# Designing a minibinder against a CAAX protease-like protein

The target was a protein from Oxalobacteraceae containing a CAAX prenyl protease 2/Lysostaphin resistance protein A-like domain. Its sequence, which may cover just one domain, was: MYAPSAWDGVRLLLLSPLLEETVVRAGLQEWLMRRSSAAVWPALASAAAFSLLHLGSGWQAALAVLAPGLVLAMLYARTRSWRWCALAHSGMNAFAISVCSF

The starting design was a helical minibinder of 91 residues: SAKKKALISALKEALKIGTKLLKKLEDGDFEGAEEVEEKFLMAATIAMLMAFFLDDDAEDDEEEDEEIAPLTFDLTGLYYRIQPLVDKINN

The two are predicted to dock like this:
Amino acid sequence: MYAPSAWDGVRLLLLSPLLEETVVRAGLQEWLMRRSSAAVWPALASAAAFSLLHLGSGWQAALAVLAPGLVLAMLYARTRSWRWCALAHSGMNAFAISVCSF
Amino acid sequence: SAKKKALISALKEALKIGTKLLKKLEDGDFEGAEEVEEKFLMAATIAMLMAFFLDDDAEDDEEEDEEIAPLTFDLTGLYYRIQPLVDKINN
């Protein structure tokens, strides 16, 4: 019924996590954390921005990434490592693919 | 520093290919876009893997970091412009 290509795997497991975490966490969340006395506001802003980036694929996609986005924002707040966030992001995508496939 | 220069070049190459892909998608050349999409995905992924494995032992390469960040931002923006158009074709 479907035949996902290897390129879908590369995109979802490698490219998308790497691009998204460098911009949202290493860029936006890090910038805000350097300018905030509390970690909660940068984390909320980065999770909101992450969801808004997915709005172009529909409101359901934006909503679906809200919880993972909050988890990744909290991970970044503790580790300050976009690389750990990218690994976690890729793992979440791999899990979703595994659970949602036939 | 050589590794950061290579990353800058890889990001620029991915941006070049992605710009070509976006133009083909916007022009409706979907057969031409399919071939370019694979090249874009490969180039962008290689660039971002280079960024992921970039050694942090040269903390004082601020000038190259100042060039890398805007390129990464531009690549991400280009990716988000491209992906919905590709998704439409595959639906």

The target site was mostly helical. It ran from Trp7, Asp8 and Arg11 along a greasy stretch including Leu15, Leu18 and Leu19, with Glu20, Leu53, Trp82 and Arg83 at its margins. The binder faced it with its second and third helices and the loop between them.

All structures and changes in binding described here were calculated, and none was measured at the bench. Each round tested substitutions in the current lead, the best design up to that point.

## Round 1: E26L/M42I/Y80K

Binder Glu26, in the first helix, made no lasting target contact. Met42 lay against target Trp7, and Tyr80 hydrogen-bonded to target Glu20.

The predicted effect was strongly negative. The variant had no reliable placement on the target, so no contacts could show which substitution was responsible.

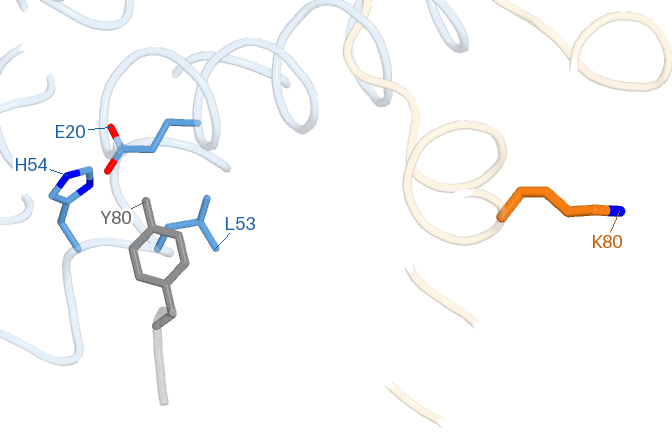
Y80K near target Glu20, Leu53 and His54, overlaid on the starting pose, with the old side chain gray, the new one orange and target residues blue. Dashes in these pictures mark polar contacts in a single prediction; some don't hold up in repeat predictions, and the text doesn't count them.

## Round 2: A44G/L49F/A51M

In the binder's second helix, Ala44 touched target Leu15, Leu49 touched target Leu18, and the backbone of Ala51 hydrogen-bonded to target Arg83.

The variant ranked about level with the current lead and was not kept. Phe49 added target Leu14 and Met51 reached target Thr22 and Trp82, while Gly44 only grazed Leu15. Gains and losses may have cancelled.

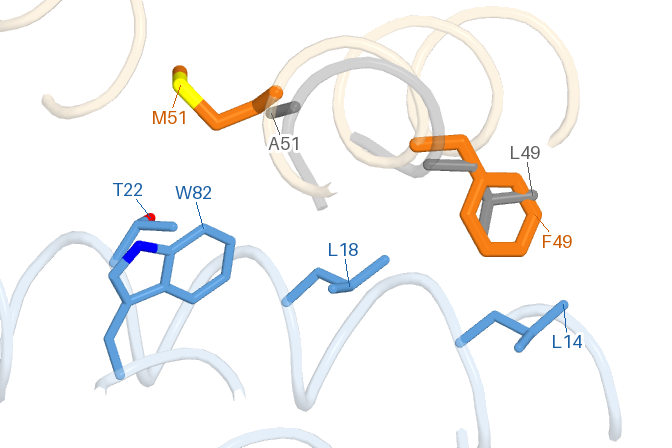
A51M and L49F with target Leu14, Leu18, Thr22 and Trp82.

## Round 3: M42Q/L75D/D87Y

Binder Met42 rested on target Trp7 and Leu75, in the third helix, on target Leu19. Asp87 had no consistent partner.

The calculation heavily disfavored this set and found no dependable binding mode. Asp75 was a plausible culprit, since a carboxylate pressed against leucine loses its water without gaining a partner.

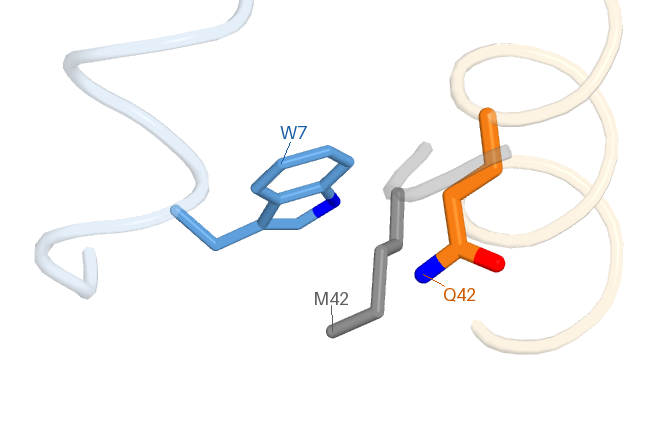
M42Q beside target Trp7.

## Round 4: E38V/L41V/T45I

Binder Glu38 and Leu41 both contacted target Trp7, while Thr45 sat against target Val10 and Leu14.

This variant scored far below the current lead, and its position on the target was uncertain. All the new side chains were β-branched, a shape that is constrained in a helix and may have fitted poorly on consecutive turns.

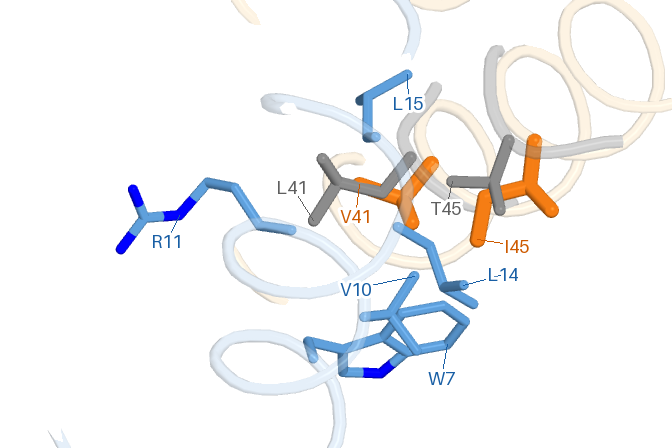
L41V and T45I, overlaid on the starting pose, near target Trp7, Val10, Arg11, Leu14 and Leu15.

## Round 5: L41V/Y79F/Y80F

Binder Leu41 touched target Trp7, Tyr79 spanned target Arg11, Leu15 and Leu19, and Tyr80 hydrogen-bonded to target Glu20.

The predicted effect was neutral, and the current lead stood. Val41 added target Val10 and Arg11, so valine alone was unlikely to explain round 4. Phe79 added target Ser16, and Phe80 traded the hydrogen bond for contact with target Leu53 and His54. Neither hydroxyl appeared essential.

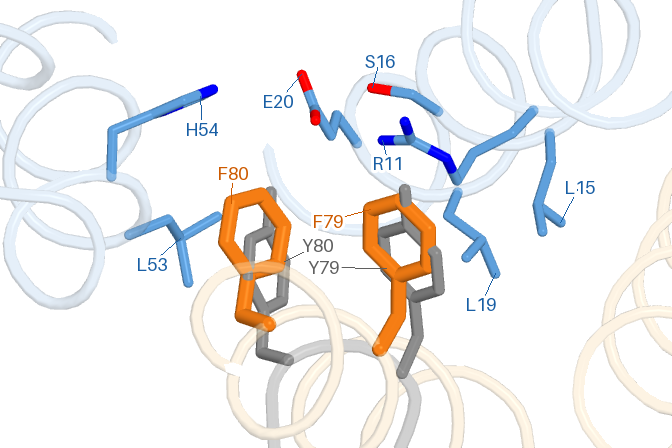
Y79F and Y80F with target Arg11, Leu15, Leu19, Glu20, Leu53 and His54.

## Round 6: T45L/M48F/D87H

Binder Thr45 met target Val10 and Leu14, and Met48 lay across target Leu18, Leu19 and Thr22. Asp87 was unengaged.

The variant ranked worse. Leu45 added target Leu15, Phe48 kept the methionine's partners, and His87 found none. Although binder Glu37 gained a salt bridge to target Arg11, binder Ala44, Leu75 and Tyr79 lost contacts. The bulkier side chains may have propped their neighbors off the surface.

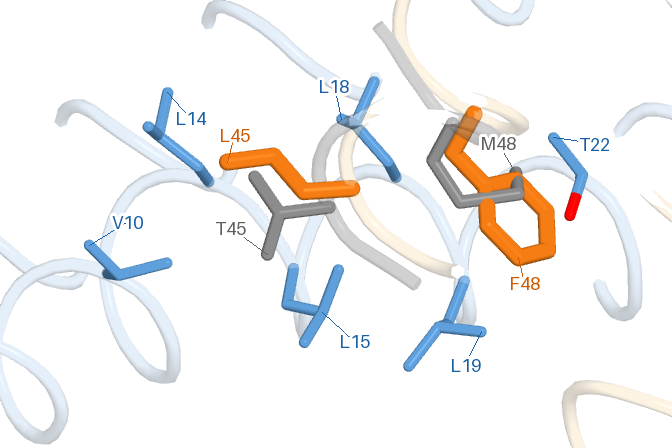
M48F and T45L with target Val10, Leu14, Leu15, Leu18, Leu19 and Thr22.

## Round 7: L41S/F73I/Q83R

Binder Leu41, Phe73 and Gln83 touched target Trp7, Val23 and Arg11, respectively.

The calculation showed no real preference, so the current lead remained. Ser41 kept Trp7 and hydrogen-bonded to target Arg11, which also paired with binder Glu37. These gains perhaps offset Ile73's slight hold on Val23 and the like charge that binder Arg83 placed beside Arg11.

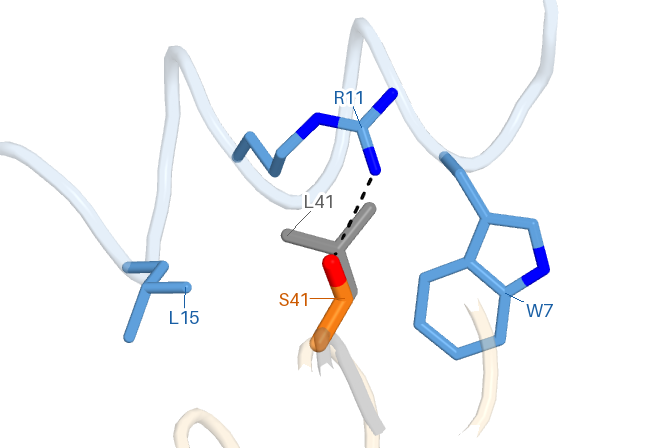
L41S with target Trp7, Arg11 and Leu15.

## Round 8: E38F/M42L/T76F

Binder Glu38 and Met42 flanked target Trp7, and Thr76 contacted target Leu19 and Val23.

The variant scored on a par with the current lead and was set aside. Phe38 kept Trp7, Leu42 lost it, and Phe76 extended to target Glu20 and Leu53. Position 76 apparently had room for a ring, though with no net benefit in this combination.

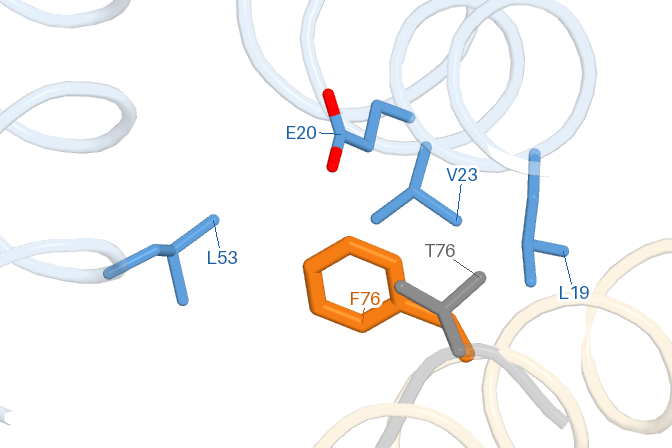
T76F with target Leu19, Glu20, Val23 and Leu53.

## Round 9: P70A/Y80K/V86I

In the binder's third helix, Pro70 and Val86 had no persistent target contacts, while Tyr80 hydrogen-bonded to target Glu20.

The predicted effect was positive, and this variant became the current lead. Lys80 formed a salt bridge with Glu20 and touched target Leu53, while binder Pro84 settled against target Gly56. Lysine suited this spot, offering a charged tip on a greasy stem. Ala70 and Ile86 made no contacts but could have helped by adjusting the helix. The result also suggested that E26L or M42I, more than Y80K, had hurt round 1.

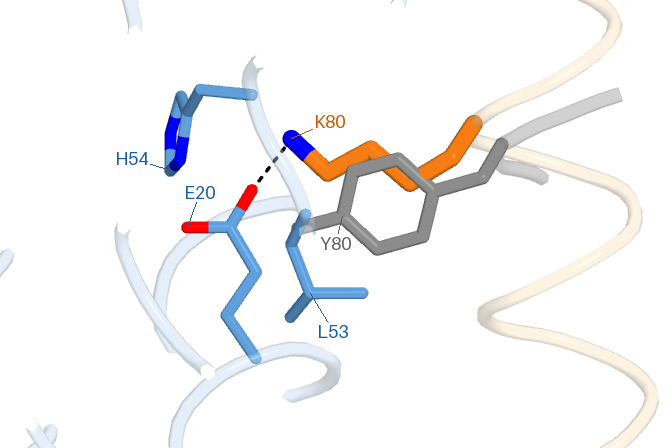
Y80K with target Glu20, Leu53 and His54.

## Round 10: V36E/A44L/M48Q

Binder Val36 had no regular target contact, Ala44 touched target Leu15, and Met48 covered target Leu18, Leu19 and Thr22.

This set was disfavored. Glu36 stayed unengaged, Leu44 added Leu19, and Gln48 lost Thr22. Binder Tyr79 and Asp87 gained polar links to target Arg11, but Thr45, Leu49 and Leu75 lost nonpolar contacts. As in round 6, extra bulk may have displaced neighbors, and glutamine was probably a poor match for the leucines.

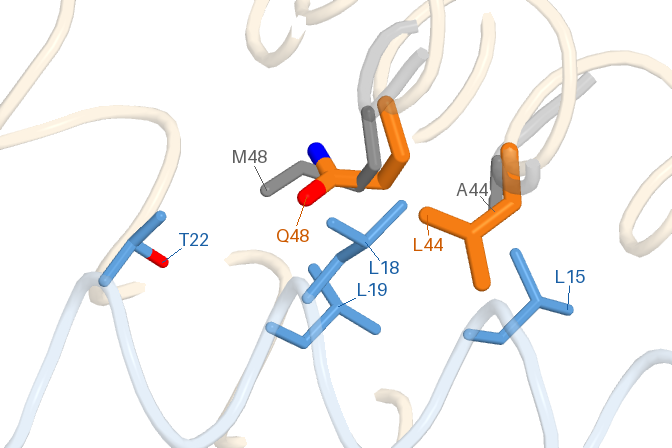
M48Q and A44L with target Leu15, Leu18, Leu19 and Thr22.

## Round 11: E37K/L41V/A58E

Binder Leu41 now touched target Trp7 and Arg11. Neither Glu37 nor the loop residue Ala58 had a stable partner on the target.

The variant scored above the current lead and replaced it. Lys37 formed a salt bridge with target Asp8, Val41 added target Val10, and Glu58 made no contact. Binder Lys80 packed less against target Glu20 but kept its salt bridge. Since L41V had brought no gain in earlier combinations, the charge reversal was the likeliest contributor, although it was not tested alone.

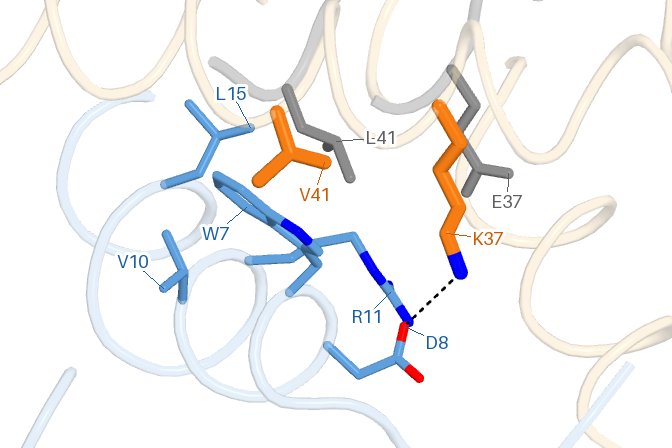
L41V and E37K with target Trp7, Asp8, Val10, Arg11 and Leu15.

## Round 12: F30L/E38I/F52P

Binder Phe30 had no target partner, and Glu38 touched target Trp7. Phe52 nestled among target Leu18, Trp82, Arg83 and Leu87, and its backbone hydrogen-bonded to Arg83.

The variant ranked much worse, with no trustworthy model of the complex. Proline both removed a well-surrounded ring and lacked the amide hydrogen a helix needs, making F52P the main suspect.

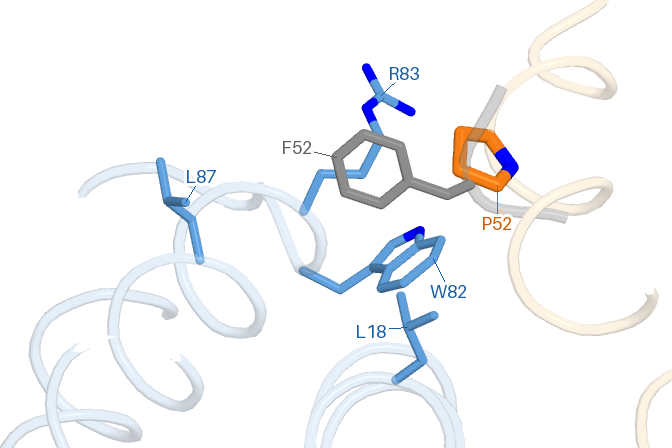
F52P with target Leu18, Trp82, Arg83 and Leu87.

## Round 13: A44Y/L54A/F73Y

Binder Ala44 met target Leu15 and Phe73 met target Val23. In the loop, the backbone of Leu54 hydrogen-bonded to target Arg83.

The predicted effect was sharply negative, and no convincing placement emerged. Tyrosine may have been too large for position 44, in keeping with the leucine of round 10.

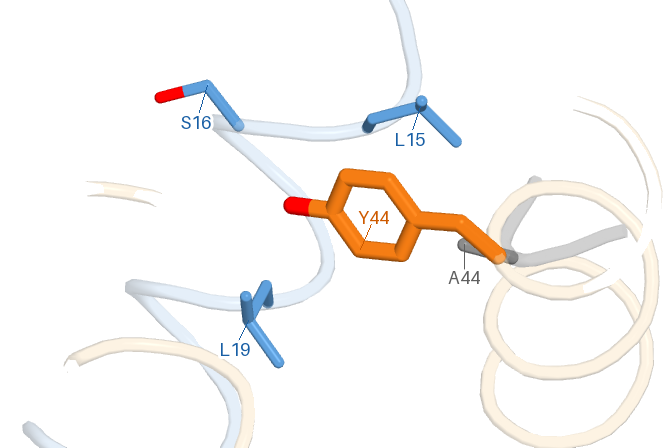
A44Y with target Leu15, Ser16 and Leu19.

## Round 14: V41L/T45I/T76Q

Binder Val41 contacted target Trp7, Val10 and Arg11, and Thr45 contacted target Val10 and Leu14. Thr76 touched target Leu19 and Val23 and hydrogen-bonded to the Leu19 backbone.

The variant scored well below the current lead. Leu41 and Ile45 shifted onto target Leu15, leaving Arg11 and Leu14, and Gln76 lost the hydrogen bond. Binder Thr72 and Gln83 gained contacts, but the Lys37 salt bridge to target Asp8 disappeared. Together with rounds 4 and 6, this suggested that position 45 had little spare room.

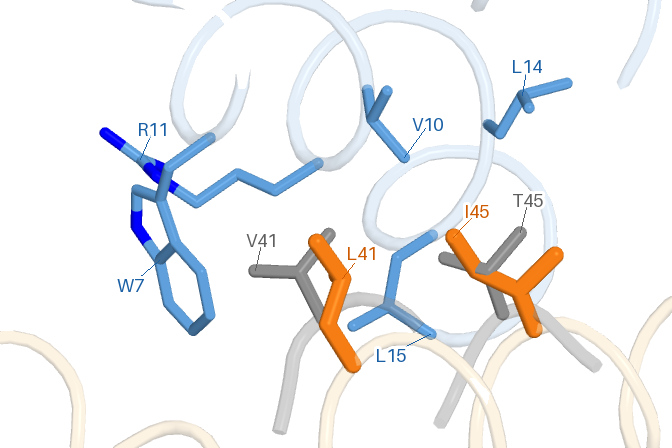
V41L and T45I with target Trp7, Val10, Arg11, Leu14 and Leu15.

## Round 15: K37R/M42W/Y79W

Binder Lys37 paired with target Asp8, and Met42 touched target Trp7. Tyr79 lay along target Arg11, Leu15, Ser16 and Leu19, hydrogen-bonding to Ser16.

These substitutions were strongly disfavored. Trp79 kept most of the tyrosine's interactions, but Arg37 and Trp42 made no sustained contact. The loosened grip around Trp7 and Asp8 may explain the decline.

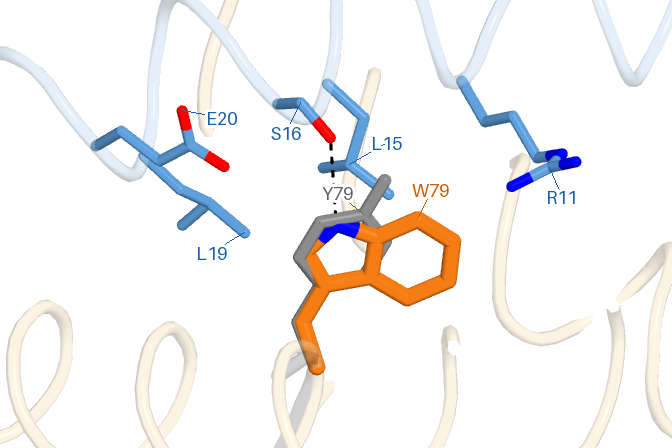
Y79W with target Arg11, Leu15, Ser16, Leu19 and Glu20.

## Round 16: E38H/A44G/L75G

Binder Glu38, Ala44 and Leu75 rested on target Trp7, Leu15 and Leu19, respectively.

The variant ranked far worse and could not be placed with confidence. Gly44 had been tolerated in round 2, so suspicion fell more on Gly75, which removed a nonpolar side chain and probably weakened its helix.

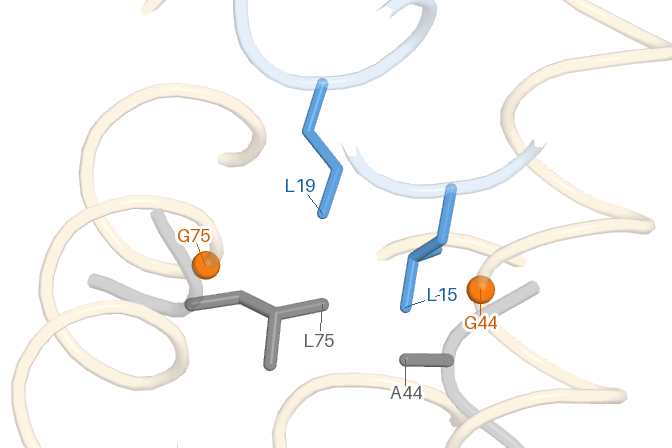
A44G and L75G with target Leu15 and Leu19.

## Round 17: K37R/V41I/A44K

Binder Lys37 bridged to target Asp8, Val41 touched target Trp7, Val10 and Arg11, and Ala44 faced target Leu15.

The calculation put this variant far below the current lead, without a credible binding mode. Lys44 may have forced bulk and charge against Leu15, and Arg37 had already failed to hold Asp8 in round 15.

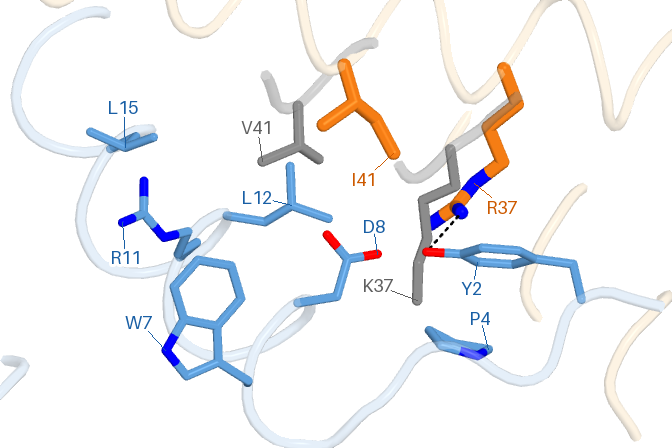
V41I and K37R with target Trp7, Asp8, Arg11 and Leu15.

## The resulting design

The best design overall came from round 11 and carried E37K/L41V/A58E/P70A/Y80K/V86I. It ranked far better than the start, with a confidently predicted interface.

Its sequence was: SAKKKALISALKEALKIGTKLLKKLEDGDFEGAEEVKEKFVMAATIAMLMAFFLDDDEEDDEEEDEEIAALTFDLTGLYKRIQPLIDKINN

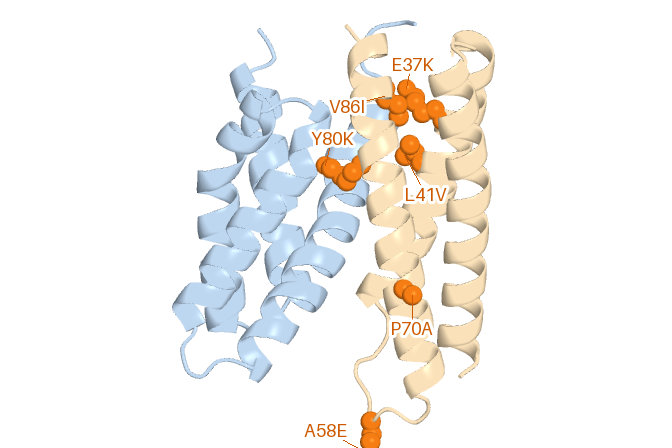
The final complex, with the target pale blue, the binder pale orange and the side chains that differ from the start as orange spheres.

## What this target wants from a binder

The predictions favored a snug nonpolar center bordered by complementary charges, though grouped substitutions left individual roles inferred. Binder Met48, Phe52, Leu75 and Tyr79 covered the target's leucine-rich stretch. The calculations favored hydrophobic side chains at the first three and an aromatic ring at 79, with small residues at 44 and 45 and valine fitting well at 41.

At the edges, they favored binder Lys37 opposite target Asp8 and Lys80 opposite target Glu20. Binder Asp56 and the nearby backbone held target Arg83, and Asp87 paired with target Arg11. Positions 49, 51 and 76 could take larger nonpolar groups, without a predicted net gain.

The disfavored combinations included those with bulk at 44 or 45, proline at 52, aspartate or glycine at 75, or arginine at 37. Of the replacements for Glu38 and Met42, only phenylalanine and leucine, respectively, appeared without a penalty. Extra contact was not enough when it came at the expense of neighboring residues.